The target was an HTH arsR-type domain-containing protein from Bacillales.

Target sequence: MLSMMKLLQKNECCVCEFVEIFNIGQSAISQHLRKLKDVGLVRETRKGQWVFYSLNHTSDMYGLVQQILAFIPNQDQRIIALEKQGLRIICE

Starting nanobody, numbered sequentially along the chain: QVQLQESGGGLVQAGGSLRLSCAASGSVSSIDLMGWYRQAPGKEREFVAAIFSPGYINYADSVKGRFTISRDNAKNTVYLQMNSLKPEDTAVYYCAVRLFSEPGKRYWGQGTQVTVSS

Here is the predicted structure of the unmutated complex.
């Protein structure tokens, strides 16, 4: 899902944040993230009780992914909407 | 299923304090977020404060420093201590709960009225 990867370009996100942003079931979000992780495009980071996802900067495909994402519309408004509802999680 | 019961609303003069409570019952073992939202007449419901299961807390900018959210895990109850109240805090305050098992859904209470007179 390219919109999810576009969000990860500037943000770390957990599954629950993606569910709220895209209004898609948790199992579908988790399946997408698992596939992206398995091919090395994203990585997981555990922060306390949460698992956050980010783009994998060490991937051989990182430069290509950045070029592809340049064609995807900016998704910042989705993060702002999440923050306005108090649902955004920011770990230091 | 989660059932929510708010209490603690009322009429108070500006500068005063109130403490809201919200008790959750039913399937409470999977709660990942408890929070407070408010709706003034003619306005959309807005976020006030939320506490996540591990203890992470968010506040709306308009209440930061004046309101404190807290939780009693033994009673499955969330509290909102409201200090330095202003007339613009007048609203119906709603408790909301989200479950780990239902991440796209929030359960809502019936609301409690808070009125701050000048």

All structures and effects on binding were computed predictions, not measurements.

The first mutant combined Phe52→Leu, Ser53→Gln and Tyr56→Phe in CDR2 and was inferior to the starting design by the score. Phe52 had packed against target Trp50, Leu87 and Ile89, while Tyr56 had lain on target Ile89 and Ile90 and hydrogen-bonded to the Ile90 backbone. Ser53 had made no consistent contact. The mutant could not be placed reliably, so the lost ring and hydroxyl were only possible causes.

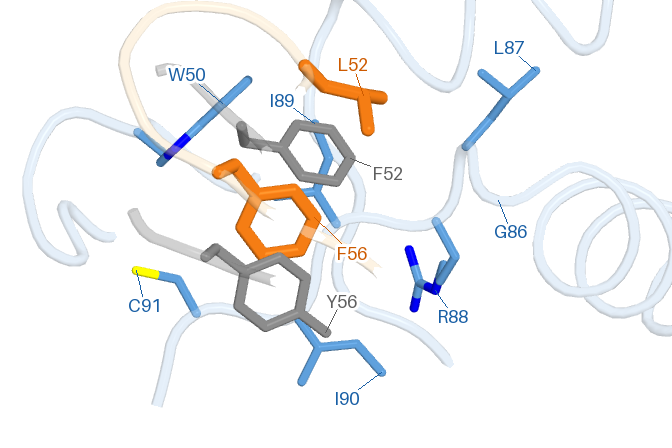
Tyr56→Phe and Phe52→Leu beside target Trp50, Leu87, Ile89 and Ile90, with old side chains gray, new ones orange and target residues blue. Throughout, dashed lines are the polar contacts of just the one model drawn; the text follows the consensus of the predictions, so the two can differ.

Phe52→Trp with Glu102→Asp was less likely to bind than the starting design, by the model. The larger ring faced a hydrophobic patch, whereas Glu102 in CDR3 had no regular partner. No dependable complex emerged to explain the decline.

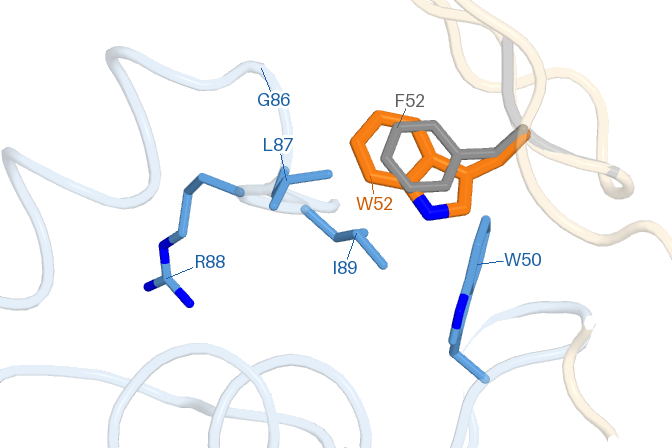
Phe52→Trp near target Trp50, Leu87 and Ile89, with the mutant overlaid on the earlier pose.

Tyr56→Arg, Arg98→Asn and Gly104→Leu together gave a mutant inferior by the score. Arg98 had formed a salt bridge with target Glu20, and Gly104 had grazed target Val19 and Glu20. The new arrangement was uncertain, but neutral asparagine could not preserve the charge pair, and arginine may have replaced the packing of Tyr56 poorly.

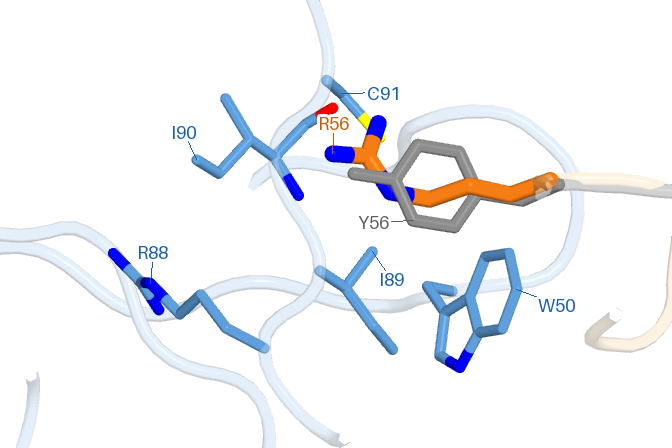
Tyr56→Arg near target Trp50, Ile89 and Ile90, with the mutant overlaid on the earlier pose.

The mutant carrying Phe52→Trp, Pro54→Asn and Tyr56→His was superior by the score and became the running best. Trp52 retained the contacts with target Trp50, Leu87 and Ile89, while Asn54 kept target Trp50 but not Gln49. His56 gave up target Ile90, stayed on Ile89, and both packed against and hydrogen-bonded to Trp50. Elsewhere, binder Leu33 reached target Leu87, and binder Pro103 left target Val19. A small polar ring may have suited the target's indole, although none of the three changes was isolated.

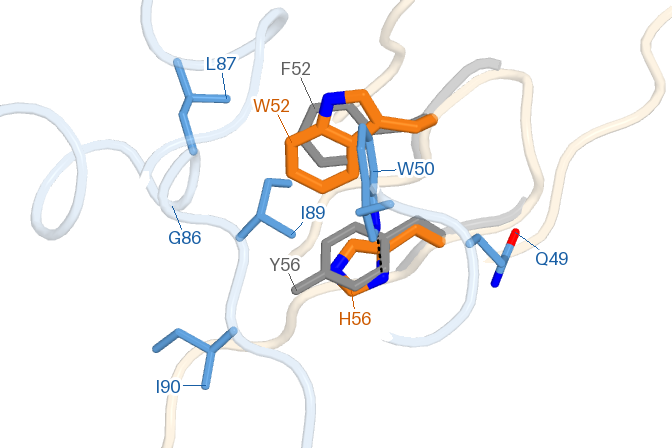
Phe52→Trp and Tyr56→His around target Trp50, Leu87 and Ile89, with the previous binder overlaid on the new pose.

His56→Phe with Gly104→Arg made binding far less likely than for the running best, by the model. Phenylalanine could not reproduce the hydrogen bond to target Trp50, and arginine added bulk and charge where glycine had just brushed target Asn23. Without a credible pose, either change could have been responsible.

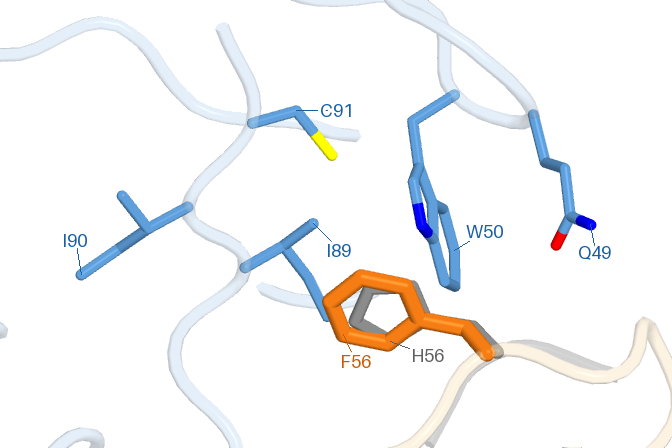
His56→Phe beside target Trp50, Ile89 and Ile90.

Combining Asn54→Pro, Phe100→Val and Gly104→Lys produced a far inferior mutant by the score. Asn54 had rested on target Trp50, whereas Phe100 and Gly104 had only skimmed target Gln26 and Asn23, respectively. These modest contacts did not account for so large a decline, and the new geometry was unresolved.

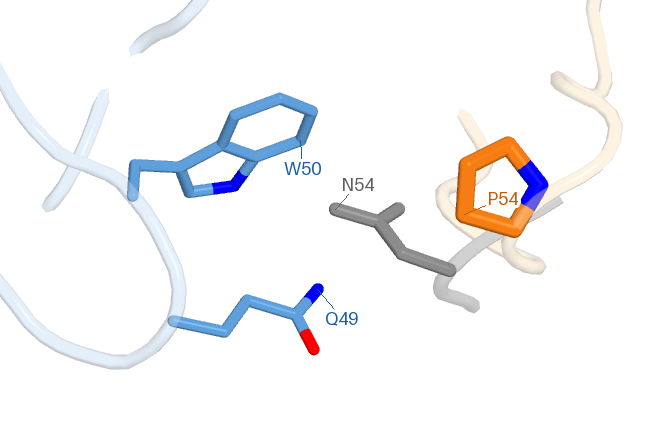
Asn54→Pro beside target Gln49 and Trp50.

With Asn54→Ser and Ser101→Asn, the nanobody was less likely to bind, by the model. Ser101 had lacked a stable contact, so shortening the side chain against target Trp50 was one plausible cause, though no reliable structure supported it.

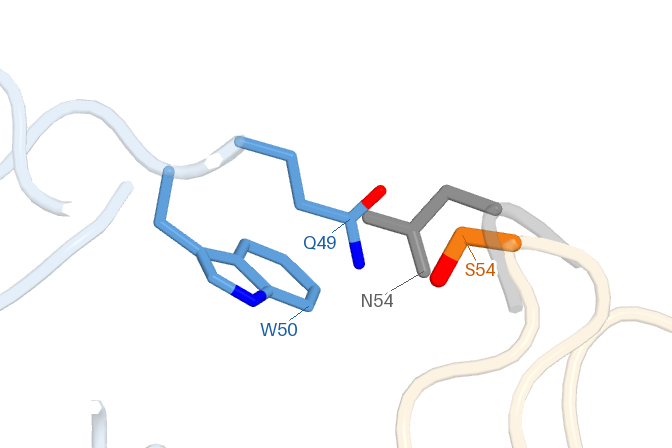
Asn54→Ser next to target Gln49 and Trp50.

The CDR3 changes Gly104→Pro and Arg106→His made binding more likely, by the model, and both were carried forward. Where glycine had scarcely reached target Asn23, proline packed against Val19, Asn23 and Ile24. Arg106 had formed a salt bridge with target Glu20 and a hydrogen bond with Gln85; His106 made only a hydrogen bond to Glu20. Binder Glu102 also gained packing on target Gly25 and a hydrogen bond to Ser27. Proline may have filled a shallow surface and stiffened the loop, but its effect could not be separated from that of histidine.

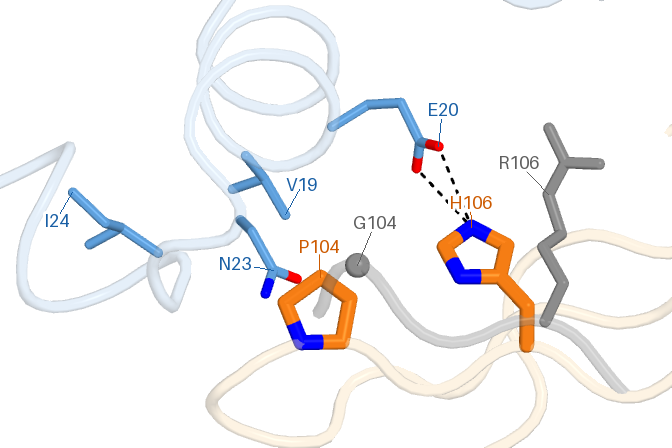
Gly104→Pro and Arg106→His near target Val19, Glu20, Asn23 and Ile24, with the previous binder overlaid on the new pose.

Asn54→His with Phe100→Leu was inferior to the new running best by the score. Asn54 had by then packed against target Gln49 and Trp50, with a backbone hydrogen bond to Gln49; histidine kept the packing without the bond. Leu100, like phenylalanine, only grazed target Gln26. Binder Arg98 gained packing on target Glu20, but binder Leu33 and Pro104 lost target Leu87 and Asn23, respectively, suggesting a cost spread across the interface.

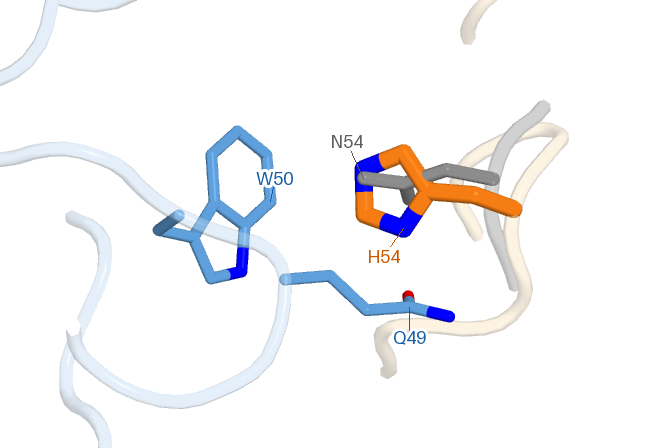
Asn54→His beside target Gln49 and Trp50.

Two leucine substitutions, Asn54→Leu and Glu102→Leu, left the nanobody much less likely to bind, by the model. Both replaced polar residues next to polar target groups, and Leu102 could not supply a side-chain hydrogen bond to target Ser27. This mismatch remained an inference because the mutant had no well-defined placement.

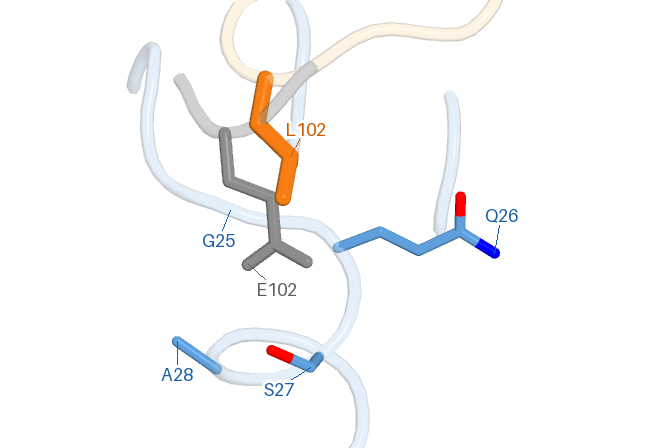
Glu102→Leu near target Gly25, Gln26 and Ser27.

Trp52→Phe, Asn54→Pro and His56→Tyr restored the original CDR2, and the result was inferior by the score. The three positions kept their packing partners, but the hydrogen bonds to target Gln49 and Trp50 gave way to one from Tyr56 to the target Ile90 backbone. Binder Phe100 gained packing on target Gln26, while binder Pro104 lost target Asn23. The comparison again favored Trp52, Asn54 and His56 as a set, perhaps for their fit around target Trp50.

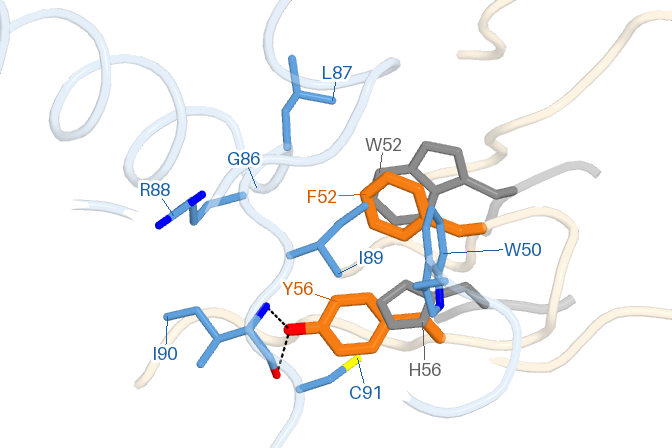
His56→Tyr and Trp52→Phe beside target Trp50, Leu87, Ile89 and Ile90.

Asn54→Ser paired with Glu102→Tyr proved far inferior by the score. Serine offered less surface to target Gln49 and Trp50, and a bulky ring may have fitted poorly where glutamate had met target Gly25 and Ser27. The predicted complex was too uncertain to distinguish these effects.

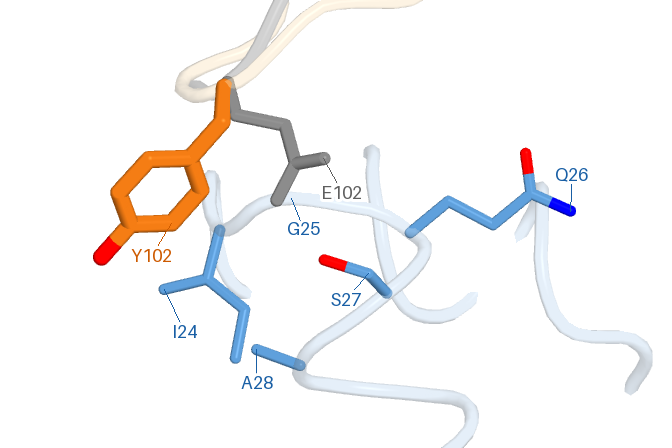
Glu102→Tyr near target Gly25, Gln26 and Ser27.

Leu33→Val in CDR1 and Glu102→Asp in CDR3 yielded a mutant superior by the score, which became the running best. Val33 still touched target Leu87. Asp102 stayed against target Gly25 and hydrogen-bonded to its backbone instead of to Ser27, while binder Arg98 and Phe100 gained packing on target Glu20 and Gln26, respectively. The shorter side chains may have allowed a closer fit. Asp102 had earlier appeared in an inferior mutant, but with a different companion change and before this position engaged the target.

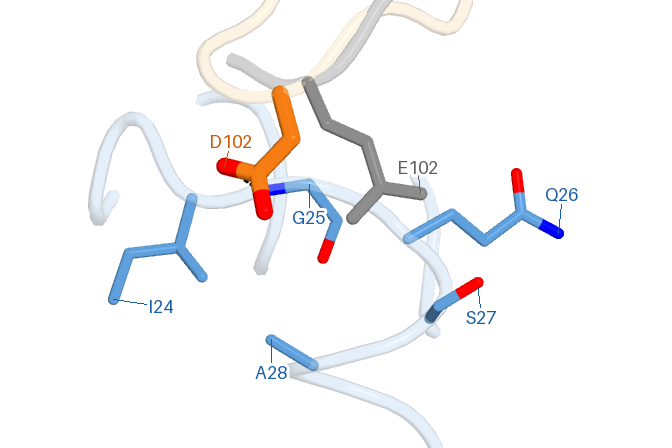
Glu102→Asp beside target Ile24, Gly25, Gln26 and Ser27.

After Trp52→Ala and Asn58→Tyr, binding was far less likely, by the model. Alanine removed the ring that had covered target Trp50, Leu87 and Ile89, and tyrosine replaced an amide bonded to the backbone of target Gly86 and Arg88. Either loss might explain why no convincing complex was found.

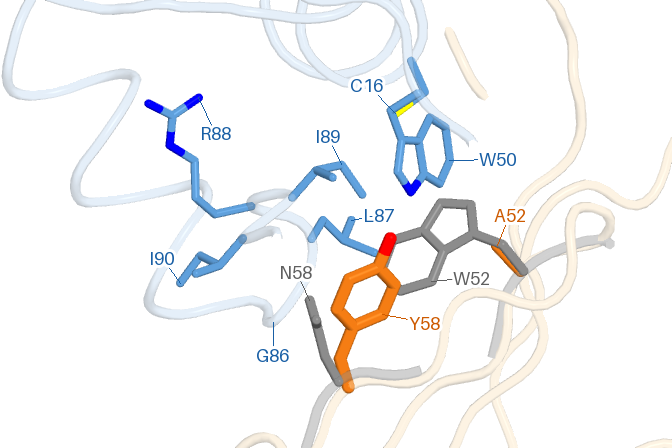
Asn58→Tyr and Trp52→Ala near target Trp50 and Gly86 to Ile89, with the mutant overlaid on the earlier pose.

The Asn54→Ser and Phe100→Tyr mutant was markedly inferior by the score. Ser54 made a hydrogen bond to target Gln49 but lost asparagine's packing on Gln49 and Trp50. Tyr100 only brushed target Cys16 and Gln26, where phenylalanine had packed against Gln26, and binder Val33 lost target Leu87. The new bond apparently did not compensate for the looser packing.

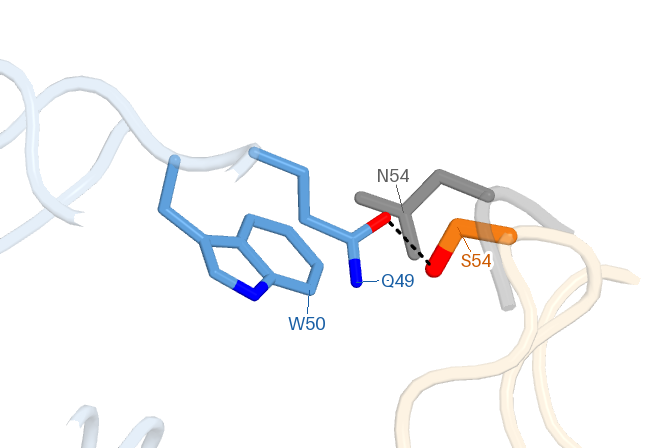
Asn54→Ser beside target Gln49 and Trp50.

Introducing Asn54→Ile and Pro104→Val made the nanobody much less likely to bind, by the model. Asn54 had contacted target Gln49 and Trp50, and Pro104 had covered target Val19, Asn23 and Ile24. No trustworthy pose resulted, but the outcome suggested that hydrophobicity alone could not replace the shape or polarity of at least one of them.

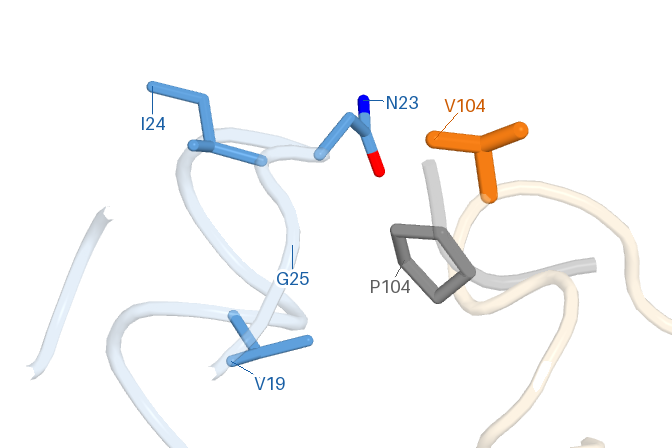
Pro104→Val near target Val19, Asn23 and Ile24.

Asn58→Ser with Pro104→Asn was far inferior to the running best by the score. Serine may have been too short to bridge the backbone of target Gly86 and Arg88, and asparagine lacked the rigid ring that had sat on target Val19, Asn23 and Ile24. The mutant's own contacts could not be established.

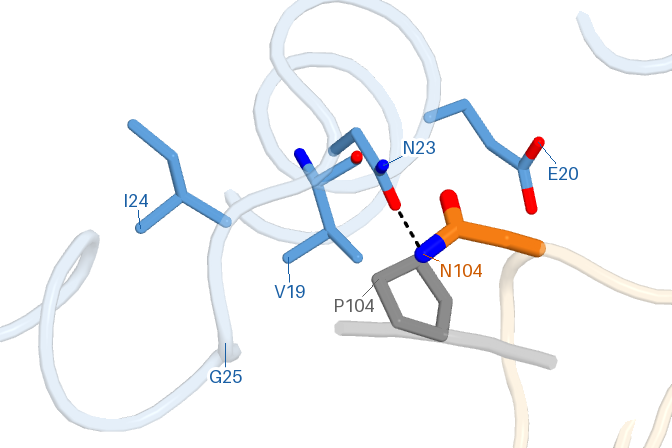
Pro104→Asn near target Val19, Glu20, Asn23 and Ile24.

The best design overall carried Leu33→Val, Phe52→Trp, Pro54→Asn, Tyr56→His, Glu102→Asp, Gly104→Pro and Arg106→His. It was far superior to the starting design by the score, and its interface was predicted with confidence.

Final sequence: QVQLQESGGGLVQAGGSLRLSCAASGSVSSIDVMGWYRQAPGKEREFVAAIWSNGHINYADSVKGRFTISRDNAKNTVYLQMNSLKPEDTAVYYCAVRLFSDPPKHYWGQGTQVTVSS

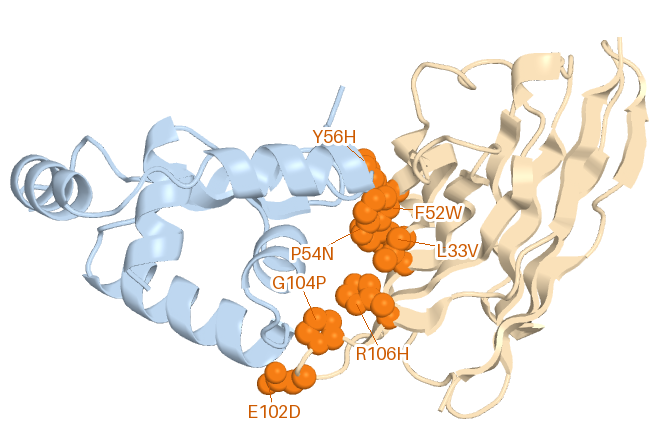
The final complex, with the target pale blue, the binder pale orange and side chains that differ from the start as orange spheres.

The predictions favored a binder that engaged two regions of this target. Around target Trp50, Leu87 and Ile89, they favored a large aromatic at binder position 52, asparagine at 54 and a hydrogen-bonding histidine at 56, supported by a small hydrophobic residue at 33. Binder Asn58 supplied an amide for the backbone of target Gly86 and Arg88. The unvaried framework also took part, with Tyr37 and Phe47 against target Gln85, and Glu44 paired with target Lys84.

Along target Val19 to Gln26, the favored binder had Arg98 and His106 for target Glu20, Phe100 against target Gln26, a short acid at 102 for the target Gly25 backbone, and proline at 104. The predictions argued against shrinking binder position 52, replacing Asn54 or Asn58, removing the charge at 98, placing leucine or tyrosine at 102, or using long or branched side chains at 104. Because every mutant combined changes, these preferences were better supported as combinations than as rules for single positions.